Scientist: A phenylalanine near the target's C-terminus lies among hydrophobic side chains from a 67-residue minibinder. The target is a SAV-6107-like HEPN domain-containing protein from Corynebacterium, possibly just one domain of it.

Target sequence: MSSVISATTGTVMGAASHHGQGTKRVGSFLSAAESLLASASAHLGEGKCDLALEDAYRAALRVAGAVNASSPVIARRKRLPTSAWDKLSLTGEVGKGWAVQFKRYSALRGRVASGIVEHPPRADVVALLDLAYAFYDDAVFGPDGAAVA

Starting binder: VEELLKALEYLDIDSVKALLKIFFEEYKKFKEETKGKNSDEIYQKRLFFLRVMKKLMELIQAYERRQ

Colleague: That is the target's Phe141. All structures and binding outcomes here are computed, not measured. Each variant is compared with the baseline, the best design so far. Mutated residues are always the binder's, and their partners the target's.

Scientist: Met57, on the binder's third helix, rests against Met13, Val140 and Phe141. Weaker or stronger with p.Met57Gln?

Colleague: Much weaker, by prediction. Glutamine still reaches Met13 and Phe141, though not Val140. Its polar amide probably sheds water without adequate compensation in this greasy patch.

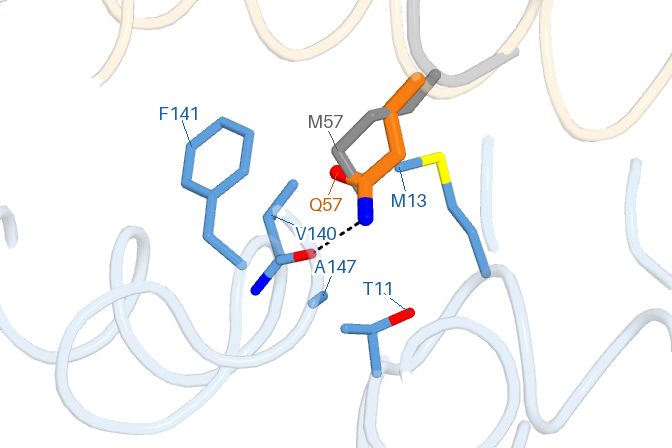
Close-up of p.Met57Gln near Met13, Val140 and Phe141, with the old side chain gray, the new one orange and target residues blue. The close-ups each come from a single predicted structure, whose polar contacts are dashed; the text follows the consensus of the predictions, so the two can differ.

Scientist: Lys54 lies along Met13 and Leu30 and forms a salt bridge with Glu34. I only have budget for predicted improvements. Does p.Lys54Leu qualify?

Colleague: It doesn't; predicted binding drops sharply. Leucine keeps Met13 and Leu30 but cannot pair with Glu34, and the binder's Leu50 loses Phe141. The positive tip seems to matter.

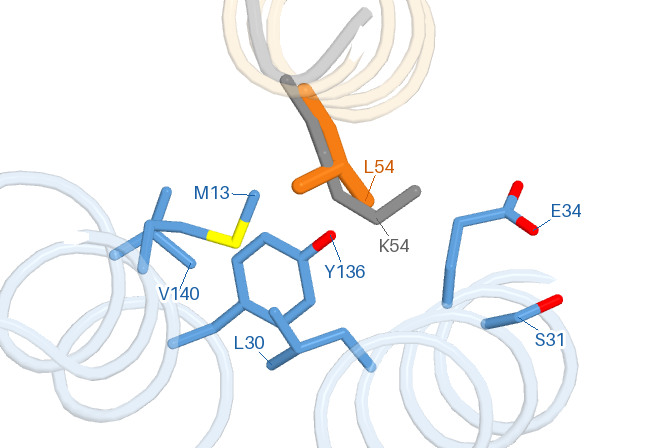
Close-up of p.Lys54Leu near Met13, Leu30 and Glu34.

Scientist: Lys21 grazes Val148, and Asp40 grazes Ser41 and Ala42. Changing both along with Lys54 and Met57, is binding lost with p.Lys21Asn/p.Asp40Phe/p.Lys54Ala/p.Met57Arg?

Colleague: Yes, predicted binding declines steeply, and no reliable placement emerges. Removing the salt bridge and putting charge into the hydrophobic patch are plausible causes, but their effects cannot be separated.

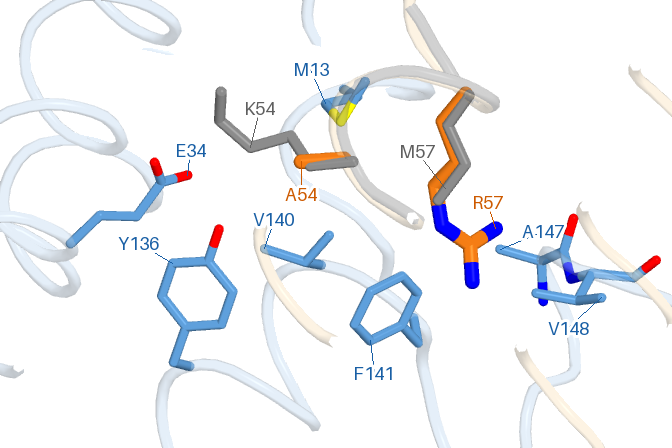
Close-up of p.Met57Arg/p.Lys54Ala near Met13, Glu34 and Phe141, with the variant laid onto the earlier design's pose.

Scientist: Tyr43 contacts Ser41, Leu44, Leu129 and Tyr133, and hydrogen-bonds to Asp130. Weaker or stronger with p.Tyr43Phe?

Colleague: Weaker in the prediction. The ring stays in that area and gains a backbone hydrogen bond to Tyr133, but the Asp130 bond goes, as does one from the binder's Asn38 to Arg122. The hydroxyl probably helps position this end.

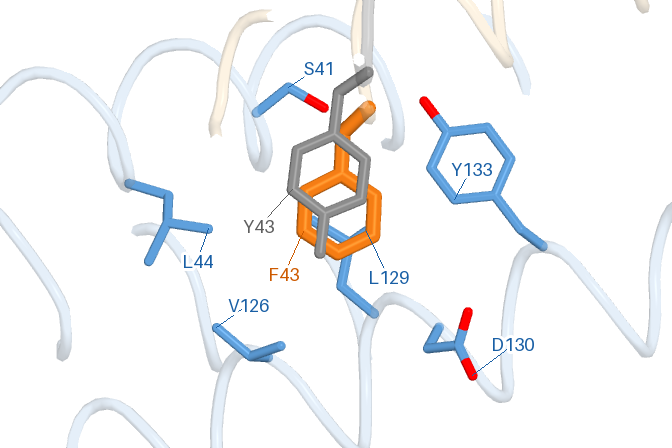
Close-up of p.Tyr43Phe near Leu44, Asp130 and Tyr133.

Scientist: Phe24, on the second helix, covers Phe141, Asp144, Gly145 and Val148. Is p.Phe24Trp worth my budget?

Colleague: It is; predicted binding goes up. Tryptophan has the same partners, so its larger ring may simply cover them more fully. It joins the baseline.

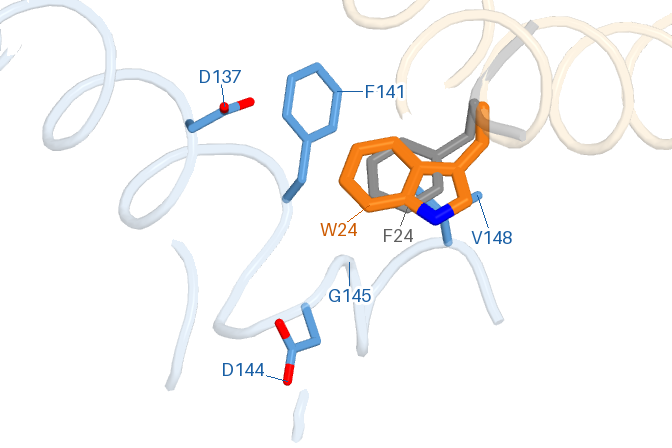
Close-up of p.Phe24Trp near Phe141, Asp144, Gly145 and Val148.

Scientist: Back to Lys54, beside Met13, Leu30 and Glu34. Is binding lost with p.Lys54Arg?

Colleague: No, the prediction shows a gain. Arginine keeps those contacts, salt bridge included, and adds a hydrogen bond to Ser31. Its broad guanidinium group likely serves several polar partners at once. It carries forward.

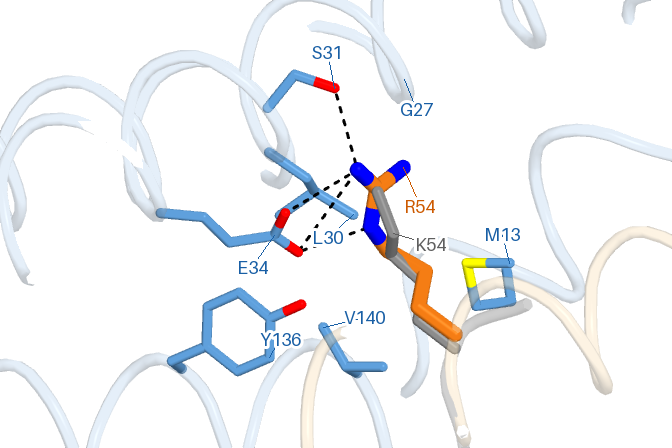
Close-up of p.Lys54Arg near Leu30, Ser31 and Glu34.

Scientist: In this baseline, Asp40 hydrogen-bonds to Ser41. Weaker or stronger with p.Asp40Leu?

Colleague: Neither, as modelled. Leucine leans against Ser41, apparently an even trade for the hydrogen bond. The baseline stays.

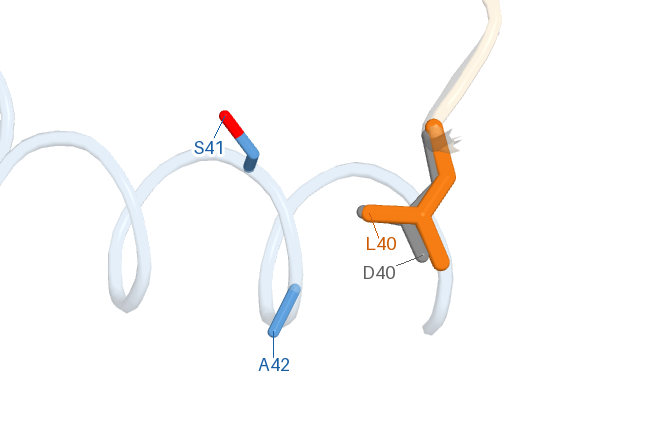
Close-up of p.Asp40Leu near Ser41 and Ala42.

Scientist: Leu20, on the second helix, sits against Val148. Does p.Leu20Glu qualify as an improvement?

Colleague: It doesn't; computed binding goes down. Glutamate finds no lasting partner, and the binder's Trp24 also loses Val148. A carboxylate is presumably poor cover for a valine.

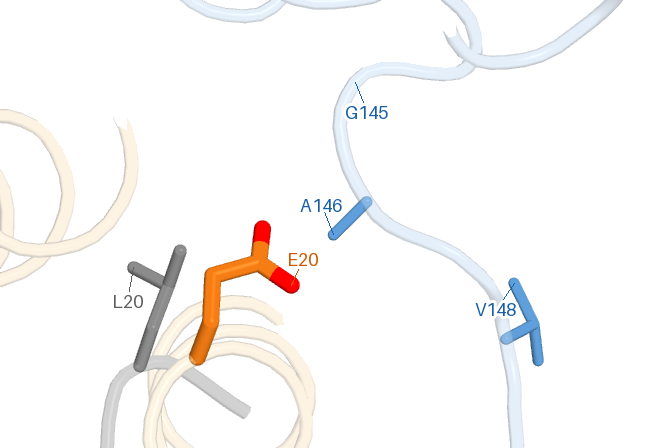
Close-up of p.Leu20Glu near Gly145 and Val148.

Scientist: Asp40 bonds to Ser41, and Ile42 has no regular partner. Arg46 contacts Tyr133 and forms a salt bridge with Asp137, while Arg51 lies against Glu34. Is binding lost with p.Asp40Leu/p.Ile42Val/p.Arg46Ile/p.Arg51Ile?

Colleague: No, it's predicted to improve, and the whole set enters the baseline. Leu40 meets Ser41, Val42 stays unengaged, Ile46 keeps Tyr133 without the salt bridge, and Ile51 keeps Glu34. Val140 now touches the binder's Arg54 instead of Met57. Compact hydrophobic side chains may fit better than flexible arginines, but no single mutation earns the credit, and p.Asp40Leu alone is neutral.

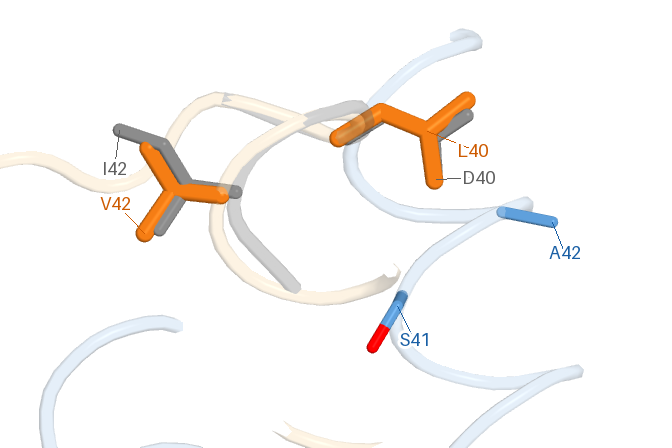
Close-up of p.Asp40Leu/p.Ile42Val near Ser41 and Ala42.

Scientist: Lys21 only brushes Val148. Weaker or stronger with p.Lys21Arg?

Colleague: Neither, by prediction. Arginine is just as marginal there, so it likely has little to offer. Lysine stays.

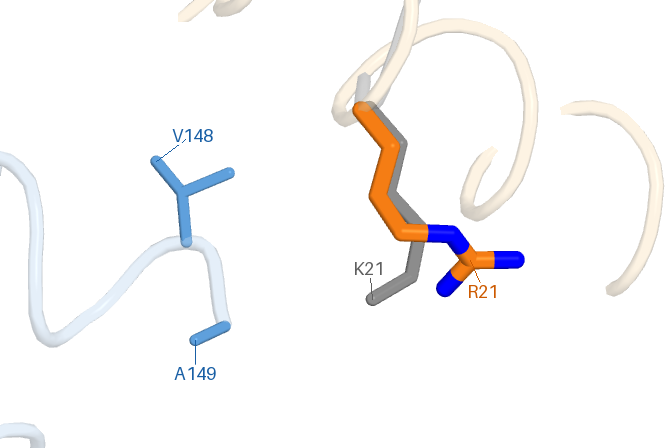
Close-up of p.Lys21Arg near Val148 and Ala149.

Scientist: Tyr27, on the second helix, presses against Asp137 and hydrogen-bonds to it. Should I spend on p.Tyr27His?

Colleague: No; predicted binding is flat. Histidine packs less but keeps the hydrogen bond, which may be what counts. Tyrosine remains.

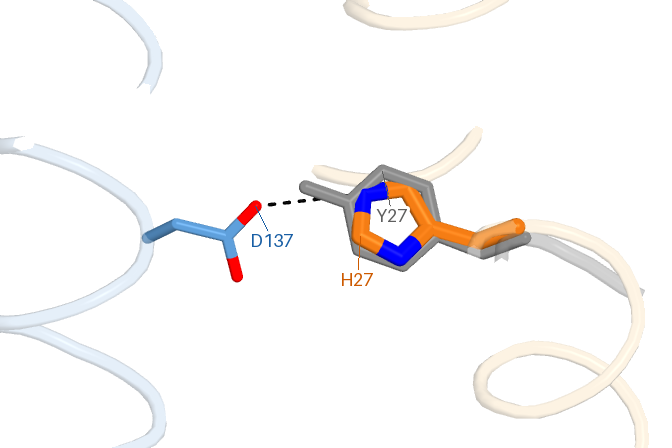
Close-up of p.Tyr27His near Asp137.

Scientist: Arg54 now contacts Met13, Leu30 and Val140, hydrogen-bonds to Ser31 and Tyr136, and pairs with Glu34. Is binding lost with p.Arg54Phe?

Colleague: Yes, modelled binding falls heavily. The binder takes a different pose, with no stable partner for the phenylalanine. As with leucine, a purely hydrophobic side chain seems unable to replace the charged one.

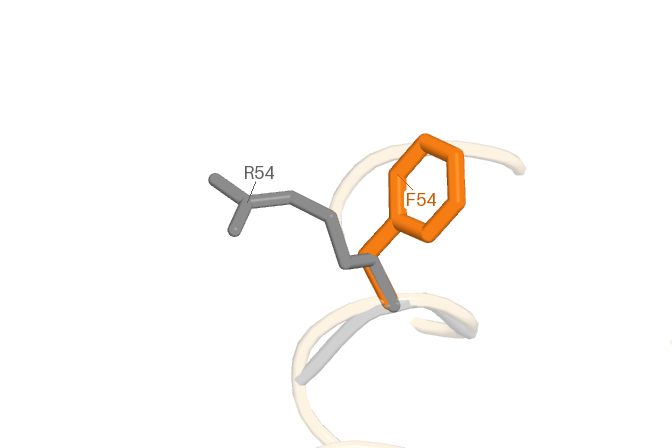
Close-up of p.Arg54Phe, with the old binder laid onto the new pose and no target residues drawn.

Scientist: Ile51 rests on Glu34. Weaker or stronger with p.Ile51Leu?

Colleague: Weaker, as computed. Leucine still meets Glu34, but the binder's Leu47 loses Leu37. The altered branching may disturb that neighbour, a helical turn away.

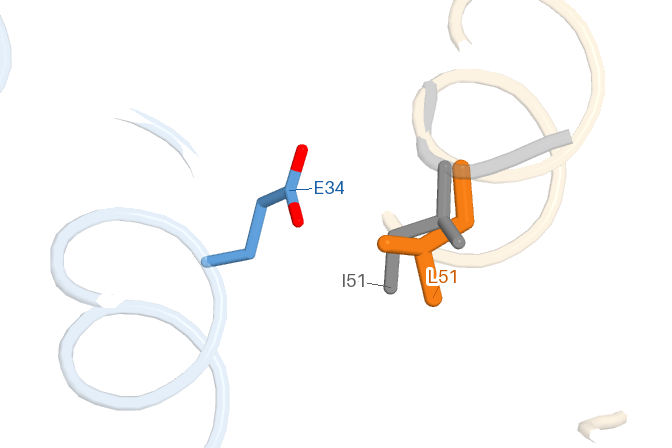
Close-up of p.Ile51Leu near Glu34.

Scientist: Met53, on the third helix, touches Phe141. Does p.Met53Leu qualify for my budget?

Colleague: It doesn't; predicted binding goes far down. Leucine still touches Phe141, so the contacts don't explain it. Perhaps methionine's flexible, unbranched chain fits the ring better.

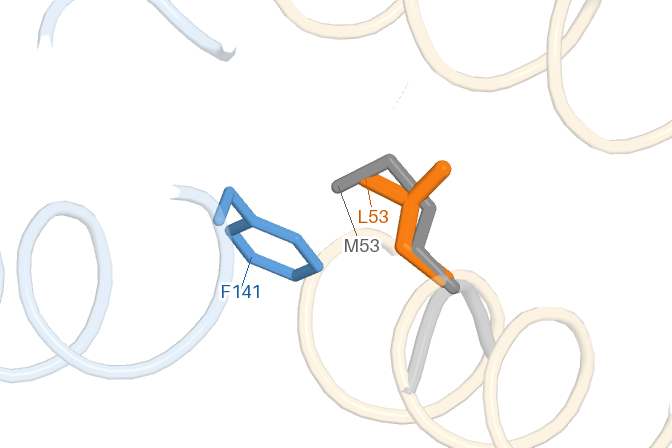
Close-up of p.Met53Leu near Phe141.

Scientist: Lys21 skims Val148, and Trp24 covers Phe141, Gly145 and Val148. Asn38, in a loop, bonds to Arg122 and touches Val126. Leu50 sits among Tyr133, Tyr136 and Phe141. Is binding lost with p.Lys21Ile/p.Trp24Ser/p.Asn38Glu/p.Leu50Ile?

Colleague: Yes, the predicted decline is large. Ile21 engages Val148 and Ile50 keeps its partners, but Ser24 holds nothing, Glu38 retains only Val126, and the binder's Leu47 loses Leu37 and Tyr133. Losing the big ring is a likely contributor, though it isn't isolated.

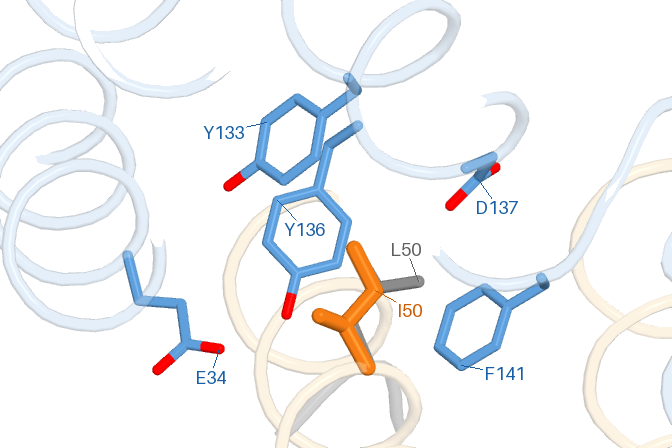
Close-up of p.Leu50Ile near Tyr133, Tyr136 and Phe141.

Scientist: Leu47 contacts Glu34, Leu37, Ala38 and Tyr133. Lys21 is still near Val148, Tyr43 bonded to Asp130, and Met57 against Met13 and Phe141. Weaker or stronger with p.Lys21Arg/p.Tyr43Phe/p.Leu47Ile/p.Met57Ile?

Colleague: Predicted to be far weaker, with no trustworthy pose to read contacts from. Individually, on their own baselines, p.Lys21Arg is neutral and p.Tyr43Phe unfavorable. The branched isoleucines might add a poor fit.

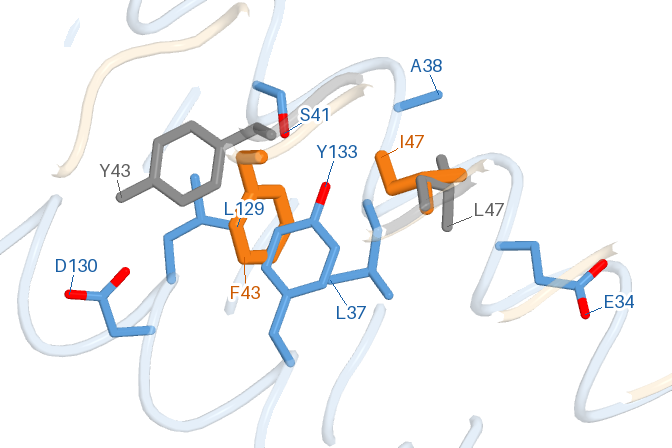
Close-up of p.Tyr43Phe/p.Leu47Ile near Leu37, Asp130 and Tyr133, with the variant laid onto the earlier design's pose.

Scientist: Arg65, near the binder's C-terminus, just reaches Thr23. Is p.Arg65Lys worth paying for?

Colleague: No; expected binding is about the same. Lysine grazes Ser17 instead, probably too lightly to matter. Arginine stays.

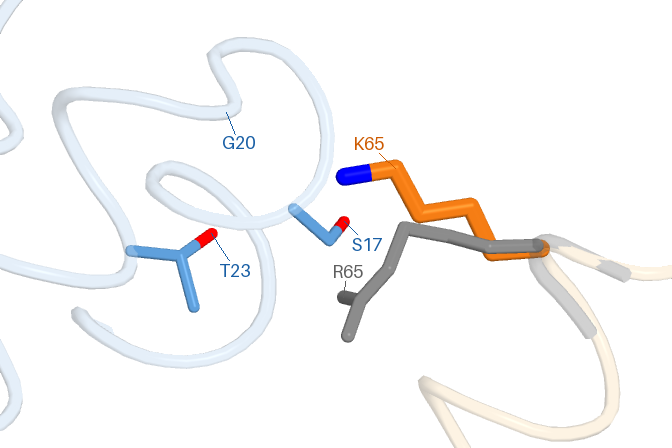
Close-up of p.Arg65Lys near Ser17 and Thr23.

Scientist: Which design comes out best, and what does this target want?

Colleague: The one carrying p.Phe24Trp/p.Asp40Leu/p.Ile42Val/p.Arg46Ile/p.Arg51Ile/p.Lys54Arg. It is predicted to bind far better than the start, with a confidently modelled interface.

Its sequence: VEELLKALEYLDIDSVKALLKIFWEEYKKFKEETKGKNSLEVYQKILFFLIVMRKLMELIQAYERRQ

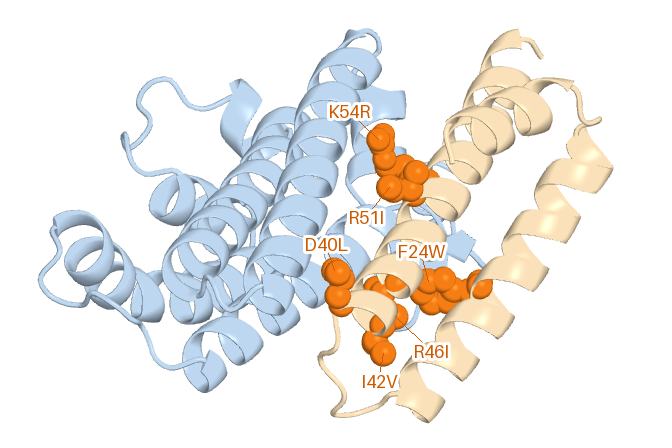
The whole final complex, with the target pale blue, the binder pale orange and side chains that differ from the start as orange spheres.

Colleague: The predictions favor hydrophobic cover for the target's Phe141 and its surroundings: tryptophan at binder position 24, methionines at 53 and 57, and leucine at 20 against Val148. The binder's Leu47 and Leu50 continue that surface toward the target's Tyr133, though neither is varied alone.

They also favor specific polar partners. Position 54 wants a long, positive side chain, preferably arginine, for the target's Glu34 and Ser31. Position 43 wants tyrosine's hydroxyl for Asp130. Position 27 accepts tyrosine or histidine facing Asp137, and 21, 40 and 65 tolerate the single swaps tried. Isoleucines at 46 and 51 succeed as part of a set.

They argue against polar side chains at 20 or 57, purely hydrophobic ones at 54, and assuming that similar residues are interchangeable, since even leucine at 51 or 53 lowers predicted binding.